Designing an antibody Fv against a Corynebacterium DUF2190 protein

The target is a DUF2190 domain-containing protein from Corynebacterium, possibly just one domain of it: MSAINIVTERGPRTFKAVKDIKGGQIVMAGDGGVEPATADAEKVIGVAITDGGPQTAPEDNNLVVQKPEHVAVAYSGMEVYLETTAQLTFGDKVGADAEGKAKAYSAGSVVGVVTDQAPSATRALVRLD

The starting Fv, numbered sequentially along each chain, with heavy and light residues prefixed H: and L: and target residues left unprefixed, is: VH: QVQLVETGGGLVQPGGSLRLSCEASEITISEYLMTWVRQAPGKGLEWVSLILDDEHTALSDSLKGRFTVSRDNSKNTMNLEMNSLRAGDTAVYYCARRNYRLGNALDVWGQGTTVTVSS VL: AIQLTQSPSSLSASVGDRVTITCQATHDIDSDLNWYQQKPGKAPKLLIYDASRLHTGVPSRFSGSGFGTTFTFTISSLQPEDIATYFCHQADSEMDIFGPGTKVEIK

Predicted structure:
């Protein structure tokens, strides 16, 4: 019987955003951080719950909002609302779609399972894998 | 039943220090983004700080160098260390939970703890 | 950073009146705008999130709308217990940005 190294439950964790990320997007591993997932992404890290992006030039005329360099990312065991590209159903496996949206699983990482008993046409609550 | 309780407020002289604590019950604070917000008497709400995780925090620009935010996950508490206090820091200090399932709205607030800075 | 303004700064209305408060953002924030009620001596209480979604347990006389830079909060029939200050709020980055508040009183 092997010893289990029990890691206490952890909440969101931060990662550097290597491209612009909006909260609610599925994110995947990028070069030196995370970026919005593409369809059927294989290196899904989790779901961003804050906005972030690469630091831009410090031009500030009050019309441009500087995004933080790091995003908080939810991962396995957490439940988050995802924007969906099609209607999902309670219990569906979820995969990544374009622009960090969600679809019924087809390939790549399993993002999670729909735990929303009445998801809308464009949004579902998903427990992350 | 989810509760946040702030403690550590009080009367302090300018230049003094205080440590505020926010203890959570019925939730685990490390599962959420946690924020400090203050309100001067008769004034609006002002953001103080956010904890994203154990290694990443954010502070209002005007408070950097004087305030530090941290959390102790084993005690389920968030702390605000306040140094070099000024009259302008007089306020009720609230801790609050960001709920990412509710668009990052602050769905749980503590009752607040009052900090008064006067000679 | 984003700034939020509110209008009016205060208002006085009769029980049963429709009350409308406007929040404006200096930048497009899509629907990432929340509304809080704060009664004297109390902490704020969440009413509406994501511009228009009613938080659990909040009476249906409260509603919100808006997208982009202009947001509206409405109390369809003002009740005596609605005397409070109302704040808008945006939190899609590291900051919690608040409007200055609108004080609502009964005539």
């Amino acid at each position: 019987m092997s010893a289990i190294n029990i890691v206490t439950e952890r909440g969101p964790r931060t990662f550097k955003a290597v491209k612009d990320i909006k909260g609610g997007q599925i994110v995947m591993a990028g070069d030196g951080g995370v970026e919005p997932a593409t369809a059927d992404a294989e290196k899904v890290i989790g779901v961003a719950i804050t906005d972030g992006g690469p630091q831009t030039a410090p031009e500030d005329n009050n019309l441009v909002v500087q995004k933080p360099e790091h995003v908080a990312v939810a991962y396995s065991g957490m439940e988050v609302y995802l924007e969906t590209t099609a209607q999902l159903t309670f219990g569906d496996k979820v995969g990544a779609d374009a622009e960090g949206k969600a679809k019924a699983y087809s390939a790549g990482s399993v993002v999670g399972v729909v735990t929303d008993q009445a998801p809308s046409a464009t949004r579902a609550l998903v427990r992350l894998d | 039943q989810v509760q946040l309780v702030e403690t550590g407020g009080g009367l302090v002289q300018p230049g003094g220090s205080l440590r505020l604590s926010c203890e959570a019950s019925e939730i685990t604070i490390s599962e959420y983004l946690m924020t400090w917000v203050r309100q001067a008497p008769g004034k609006g709400l002002e953001w103080v700080s956010l904890i994203l995780d154990d290694e990443h925090t954010a502070l209002s620009d005007s408070l950097k160098g004087r305030f530090t935010v941290s959390r102790d996950n084993s005690k389920n508490t968030m702390n605000l260390e306040m140094n070099s206090l000024r009259a302008g820091d007089t306020a009720v200090y609230y801790c609050a939970r960001r709920n990412y399932r509710l668009g990052n709205a602050l769905d749980v607030w503590g009752q607040g703890t009052t900090v008064t800075v006067s000679s | 950073a984003i700034q939020l303004t509110q209008s009016p700064s205060s208002l006085s209305a009769s029980v049963g009146d429709r009350v409308t408060i406007t929040c404006q953002a200096t930048h497009d924030i899509d629907s990432d705008l929340n509304w809080y009620q704060q009664k004297p001596g109390k902490a704020p209480k969440l009413l509406i999130y994501d511009a228009s979604r009613l938080h659990t347990g909040v009476p249906s006389r409260f509603s919100g709308s808006g997208f982009g830079t202009t947001f509206t909060f409405t109390i369809s029939s003002l009740q005596p217990e609605d005397i409070a200050t109302y704040f808008c709020h945006q939190a899609d980055s590291e900051m919690d940005i608040f409007g200055p508040g609108t004080k609502v009183e009964i005539k």

Every structure here is predicted, and every binding outcome is inferred from those predictions rather than measured.

What does H:p.Ser30His do to the starting design? The modelled interaction gets stronger. The serine, in CDR-H1, only grazes target Arg10, Gly11 and Pro12, whereas histidine rests against Glu9 and hydrogen-bonds to the backbone of Arg10. The larger polar side chain probably spans a gap that serine cannot. This design becomes the parent for what follows.

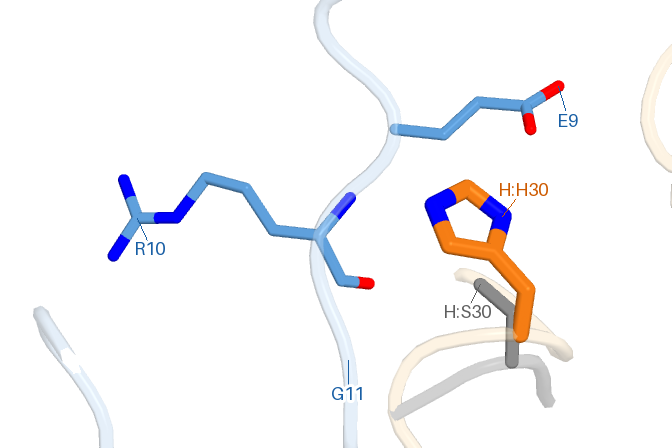
H:p.Ser30His is shown with target Glu9, Arg10 and Gly11, the old side chain in gray, the new in orange and the target residues in blue. Here and below, any dashes link polar atoms that lie close in one sampled model; the text follows the consensus of the predictions, so the two can differ.

How does L:p.Glu94Trp fare in CDR-L3? The calculation strongly disfavors it. Glutamate lies against target Pro68, and with tryptophan the antibody can no longer be placed reliably. Aromatic rings often pair well with proline, so the contacts do not explain the loss on this parent, which we keep.

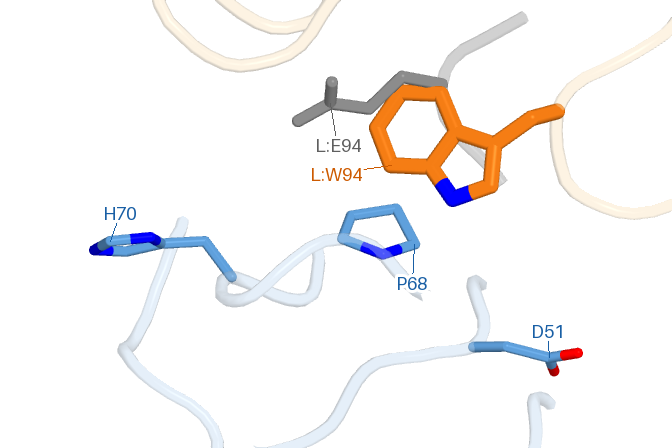
L:p.Glu94Trp is shown with target Asp51, Pro68 and His70.

What about H:p.His30Tyr + H:p.Asp53Ala + H:p.Tyr100His + H:p.Asn104Leu? This design is far less likely to bind, by the model, and is dropped. In the parent, H:His30 bonds to the Arg10 backbone, and H:Asp53 in CDR-H2 hydrogen-bonds to Thr14. In CDR-H3, H:Tyr100 covers Ile49, Met78 and Val80, while H:Asn104 bonds to the Ile49 backbone. Removing polar groups and shrinking the ring on a hydrophobic patch could both hurt, but there is no dependable new structure, and no single mutation can be blamed.

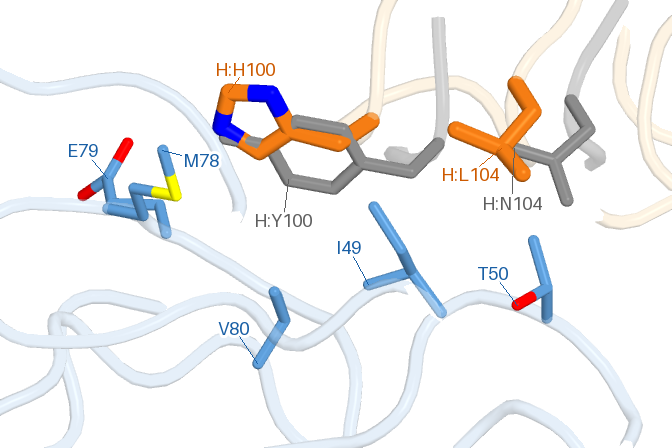
H:p.Tyr100His + H:p.Asn104Leu appear with target Ile49, Thr50, Met78, Glu79 and Val80.

How does the model respond to H:p.Leu33Ile in CDR-H1? It expects a much weaker binder, so leucine stays. The leucine nestles against target Pro12, Ile49 and Ala72, while the isoleucine design has no well-defined binding mode. Both residues are hydrophobic and equal in size, which suggests that shape matters here.

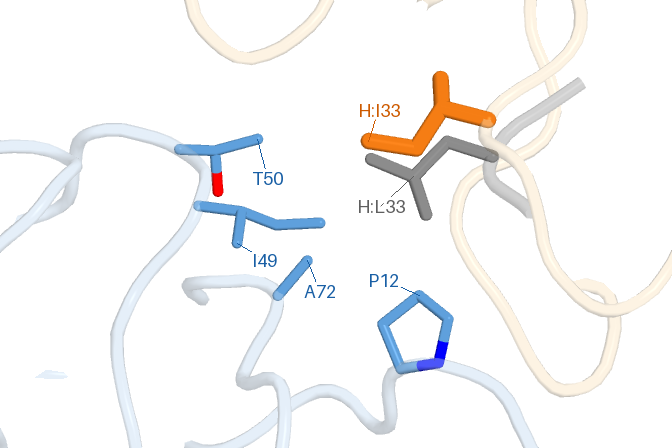
H:p.Leu33Ile is shown with target Pro12, Ile49, Thr50 and Ala72.

What follows from H:p.His30Gly + H:p.His56Phe + H:p.Tyr100Phe + H:p.Arg101Tyr? The modelled interaction gets much weaker, and the parent stands. The new complex is too uncertain to read, but we can see what chemistry is removed. H:His56 in CDR-H2 hydrogen-bonds to Thr14, and H:Arg101 in CDR-H3 forms a salt bridge with Glu79, neither of which its replacement can reproduce. The side chain touching Glu9 and the H:Tyr100 hydroxyl also go. Any of these losses may contribute.

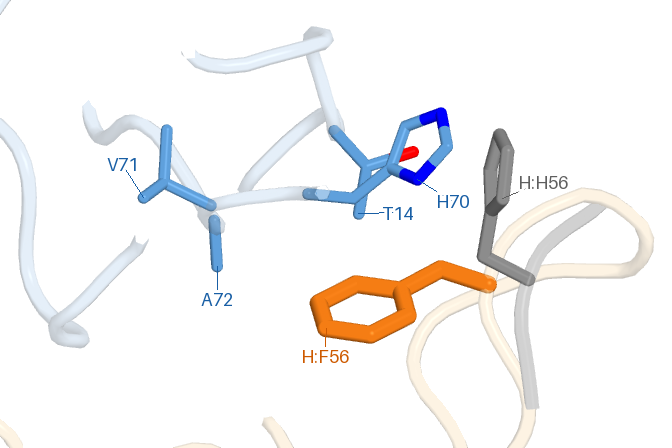
H:p.His56Phe is laid onto the parent's pose beside target Thr14, His70, Val71 and Ala72.

Where does H:p.Tyr32Ala + H:p.Leu33Tyr + H:p.Arg98Lys + L:p.Arg53Gly take us? It is heavily disfavored by the calculation and set aside. H:Tyr32 and H:Arg98 only brush Pro12 and Thr50, respectively, and L:Arg53 in CDR-L2 sits against the like-charged target Arg123. Any relief from that repulsion may be outweighed by crowding a tyrosine into the H:Leu33 site, though no trustworthy structure emerges to check this.

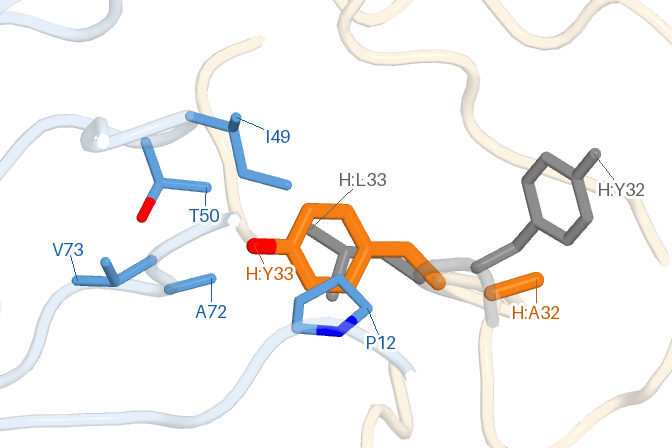
H:p.Tyr32Ala + H:p.Leu33Tyr are laid onto the parent's pose with target Pro12, Ile49, Thr50, Ala72 and Val73.

And H:p.Tyr32Phe + H:p.Leu33Ala + L:p.Asp32Gly + L:p.Arg53Lys? This is expected to be a far weaker binder, so the parent is unchanged. Phenylalanine keeps a ring where tyrosine grazed Pro12, and lysine keeps the positive charge that lay near Arg123. Alanine, however, lacks the bulk that met Pro12, Ile49 and Ala72, and glycine in CDR-L1 cannot keep the salt bridge to Lys22. The model settles on no clear arrangement, and the causes stay entangled.

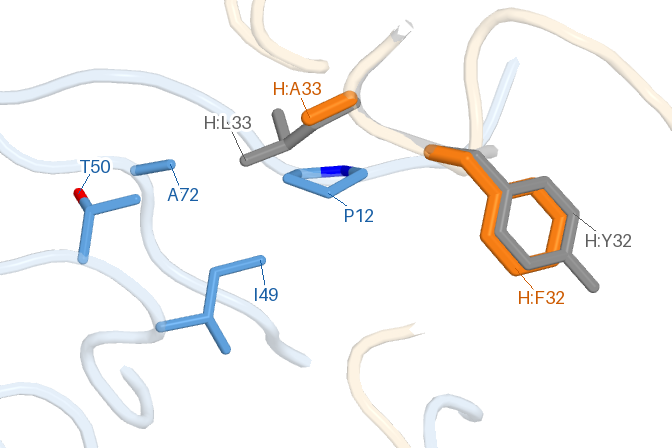
H:p.Tyr32Phe + H:p.Leu33Ala are overlaid on the parent's pose with target Pro12, Ile49, Thr50 and Ala72.

What would you expect of L:p.Ser93His in CDR-L3? By the model, binding becomes much less likely, and serine is retained. Serine sits against target Pro68, while the histidine design cannot be positioned with confidence. There may be too little room for a ring.

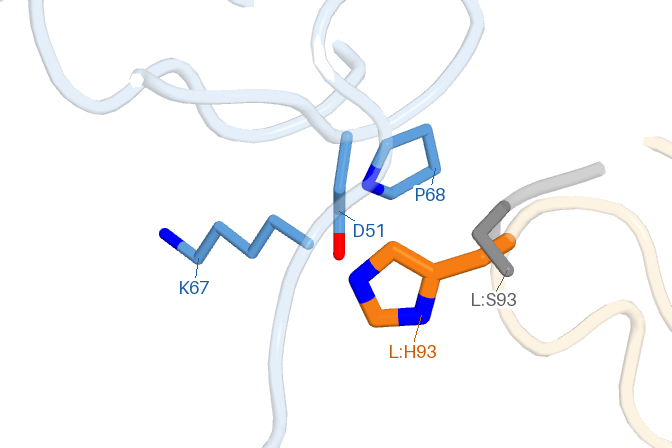
L:p.Ser93His is shown with target Asp51, Lys67 and Pro68.

How about H:p.Leu33Arg + H:p.Arg98Leu + H:p.Asn104Gln + L:p.Ser93Gly? The modelled interaction weakens sharply, and none of these is carried forward. The design puts a charge at the hydrophobic H:Leu33 site, removes one near Thr50, lengthens the amide that bonded to the Ile49 backbone and deletes a side chain touching Pro68. Burying arginine is plausibly costly, but it is not tested alone, and the new contacts are unresolved.

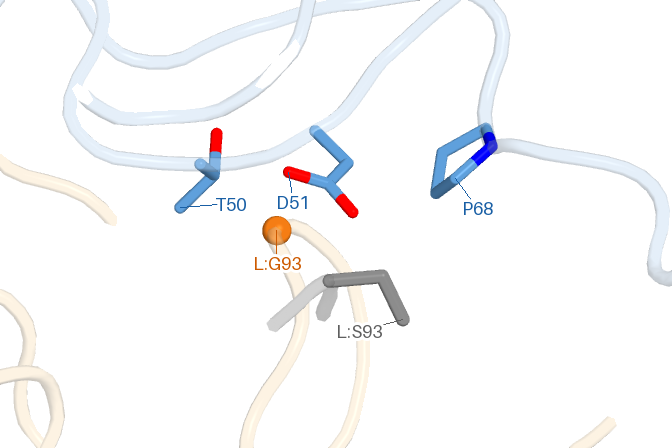
L:p.Ser93Gly is laid onto the parent's pose with target Thr50, Asp51 and Pro68.

What happens with L:p.Asp32Pro in CDR-L1? The calculation favors it, and it becomes the parent. The salt bridge to Lys22 gives way to proline resting against Arg123, and the antibody shifts on the target. H:Tyr100 gains contact with Pro12 and a backbone-to-backbone hydrogen bond with Tyr81, and H:Arg101 reaches Leu125. In exchange, H:Leu33 leaves Pro12, and H:Asp53 loses its packing against Thr14 and its bond to that residue's backbone. The benefit seems to come from reseating the interface, CDR-H3 especially.

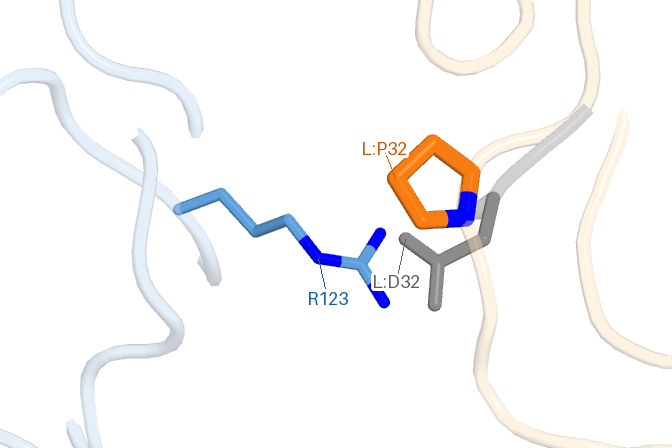
L:p.Asp32Pro is shown with target Arg123, the old binder laid onto the new pose.

From here, what does H:p.His30Asp + H:p.His56Phe + H:p.Arg101Tyr + L:p.Pro32Asp do? It gives a design expected to bind much more weakly, so we keep the parent. It undoes the proline at Arg123, puts an acid where histidine met the acidic Glu9, and replaces the residues touching His70, Glu79 and Leu125. The reversal and charge repulsion are reasonable suspects, but the predicted complex is too unreliable to say more.

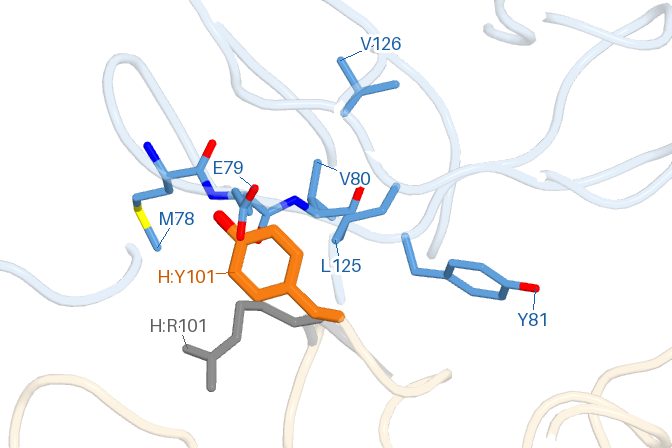
H:p.Arg101Tyr is overlaid on the parent's pose with target Met78, Glu79, Val80, Tyr81, Leu125 and Val126.

What of H:p.Tyr100Phe on its own? It is strongly disfavored by the calculation, and tyrosine stays. Phenylalanine still meets Pro12, Ile49 and Met78, but the backbone bond to Tyr81 disappears, as does a backbone hydrogen bond between L:Asp30 and Arg123. H:Glu31 gains contact with Arg10. Since the missing hydroxyl is not part of either lost bond, it may act indirectly by positioning the loop.

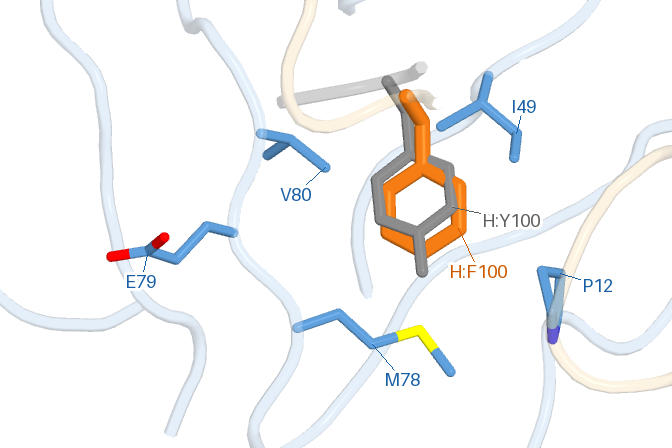
H:p.Tyr100Phe is shown with target Pro12, Ile49, Met78, Glu79 and Val80.

How does H:p.His30Ser + H:p.Thr57Ala + L:p.Ala91Ser + L:p.Glu94Trp turn out? The modelled interaction gets stronger, making this the parent. Serine only skims Glu9, Gly11 and Pro12, where histidine leaned on Glu9, and tryptophan takes over glutamate's contact with Pro68. Positions H:57 in CDR-H2 and L:91 in CDR-L3 make no consistent target contact before or after. Elsewhere, H:Glu31 gains Arg10 and L:Ser93 loses its packing against Asp51. These contacts do not explain the gain, and no mutation earns the credit alone. Notice that the tryptophan disfavored earlier is now accommodated, perhaps because of the shifted pose or its companion mutations.

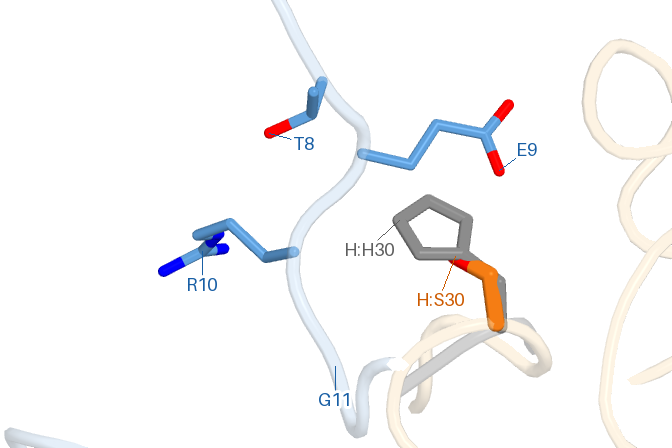
H:p.His30Ser is shown with target Thr8, Glu9, Arg10 and Gly11.

What does L:p.Arg53Tyr bring in CDR-L2? The design is far less likely to bind, by the model, and is discarded. In this parent the arginine lies against Tyr81, hydrogen-bonds to it and to the Ala118 backbone, and forms a salt bridge with Asp116. Tyrosine yields no credible complex, probably because a neutral ring cannot sustain that network.

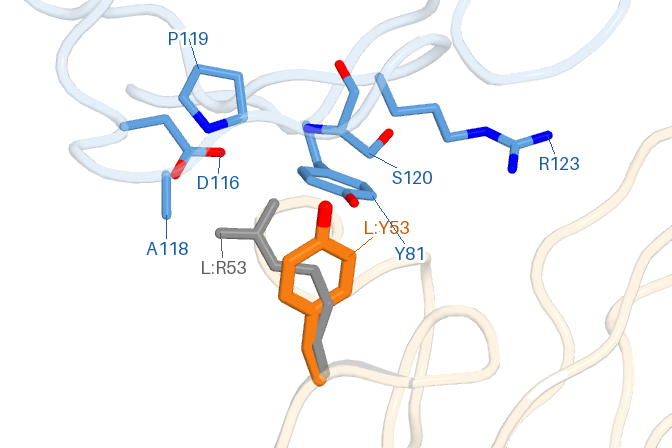
L:p.Arg53Tyr is laid onto the parent's pose with target Tyr81, Asp116, Ala118, Pro119, Ser120 and Arg123.

And L:p.Asp50Ala, in the same loop? The modelled interaction gets much weaker, so aspartate remains. Alanine still touches Tyr81 but loses aspartate's hydrogen bond to it and the salt bridge with Arg123. H:Tyr100 also loses Glu79, and H:Arg101 loses Leu125, suggesting that this carboxylate helps hold CDR-H3 against the target.

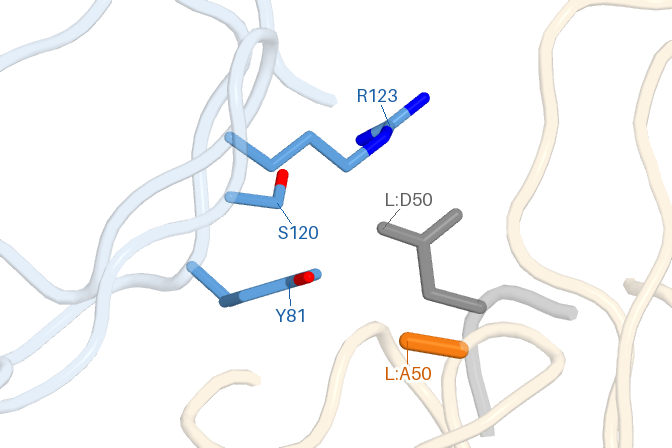
L:p.Asp50Ala is shown with target Tyr81, Ser120 and Arg123.

The best design overall carries H:p.Thr57Ala + L:p.Asp32Pro + L:p.Ala91Ser + L:p.Glu94Trp. It is expected to be a far stronger binder than the start, and its interface is predicted with confidence.

Its sequence is: VH: QVQLVETGGGLVQPGGSLRLSCEASEITISEYLMTWVRQAPGKGLEWVSLILDDEHAALSDSLKGRFTVSRDNSKNTMNLEMNSLRAGDTAVYYCARRNYRLGNALDVWGQGTTVTVSS VL: AIQLTQSPSSLSASVGDRVTITCQATHDIDSPLNWYQQKPGKAPKLLIYDASRLHTGVPSRFSGSGFGTTFTFTISSLQPEDIATYFCHQSDSWMDIFGPGTKVEIK

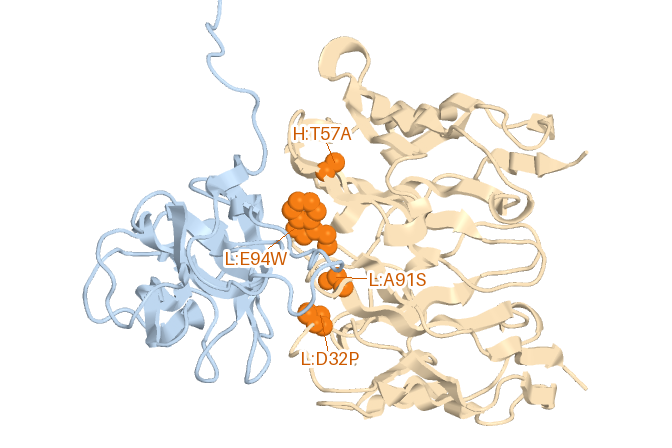
The whole final complex shows the target in pale blue, the binder in pale orange and the side chains that differ from the start as orange spheres.

So what does this target want from a binder? The predictions favor tyrosine at H:100, lying across Pro12, Ile49, Met78, Glu79 and Val80 with its backbone bonded to Tyr81, and leucine at H:33 against Ile49 and Ala72. Around Tyr81 they favor charged hydrogen-bonding partners, L:Asp50 for Arg123 and L:Arg53 for Asp116, along with proline at L:32 against Arg123. A small serine suits L:93. The polar contacts of H:Asp53 and H:Asn104 and the packing of H:His56 and H:Arg101 are retained, though never tested singly. The choices at H:30 and L:94 appear to depend on context. The calculations argue against reshaping H:Leu33, removing the H:Tyr100 hydroxyl, putting a ring at L:93 or neutralizing either of those CDR-L2 charges.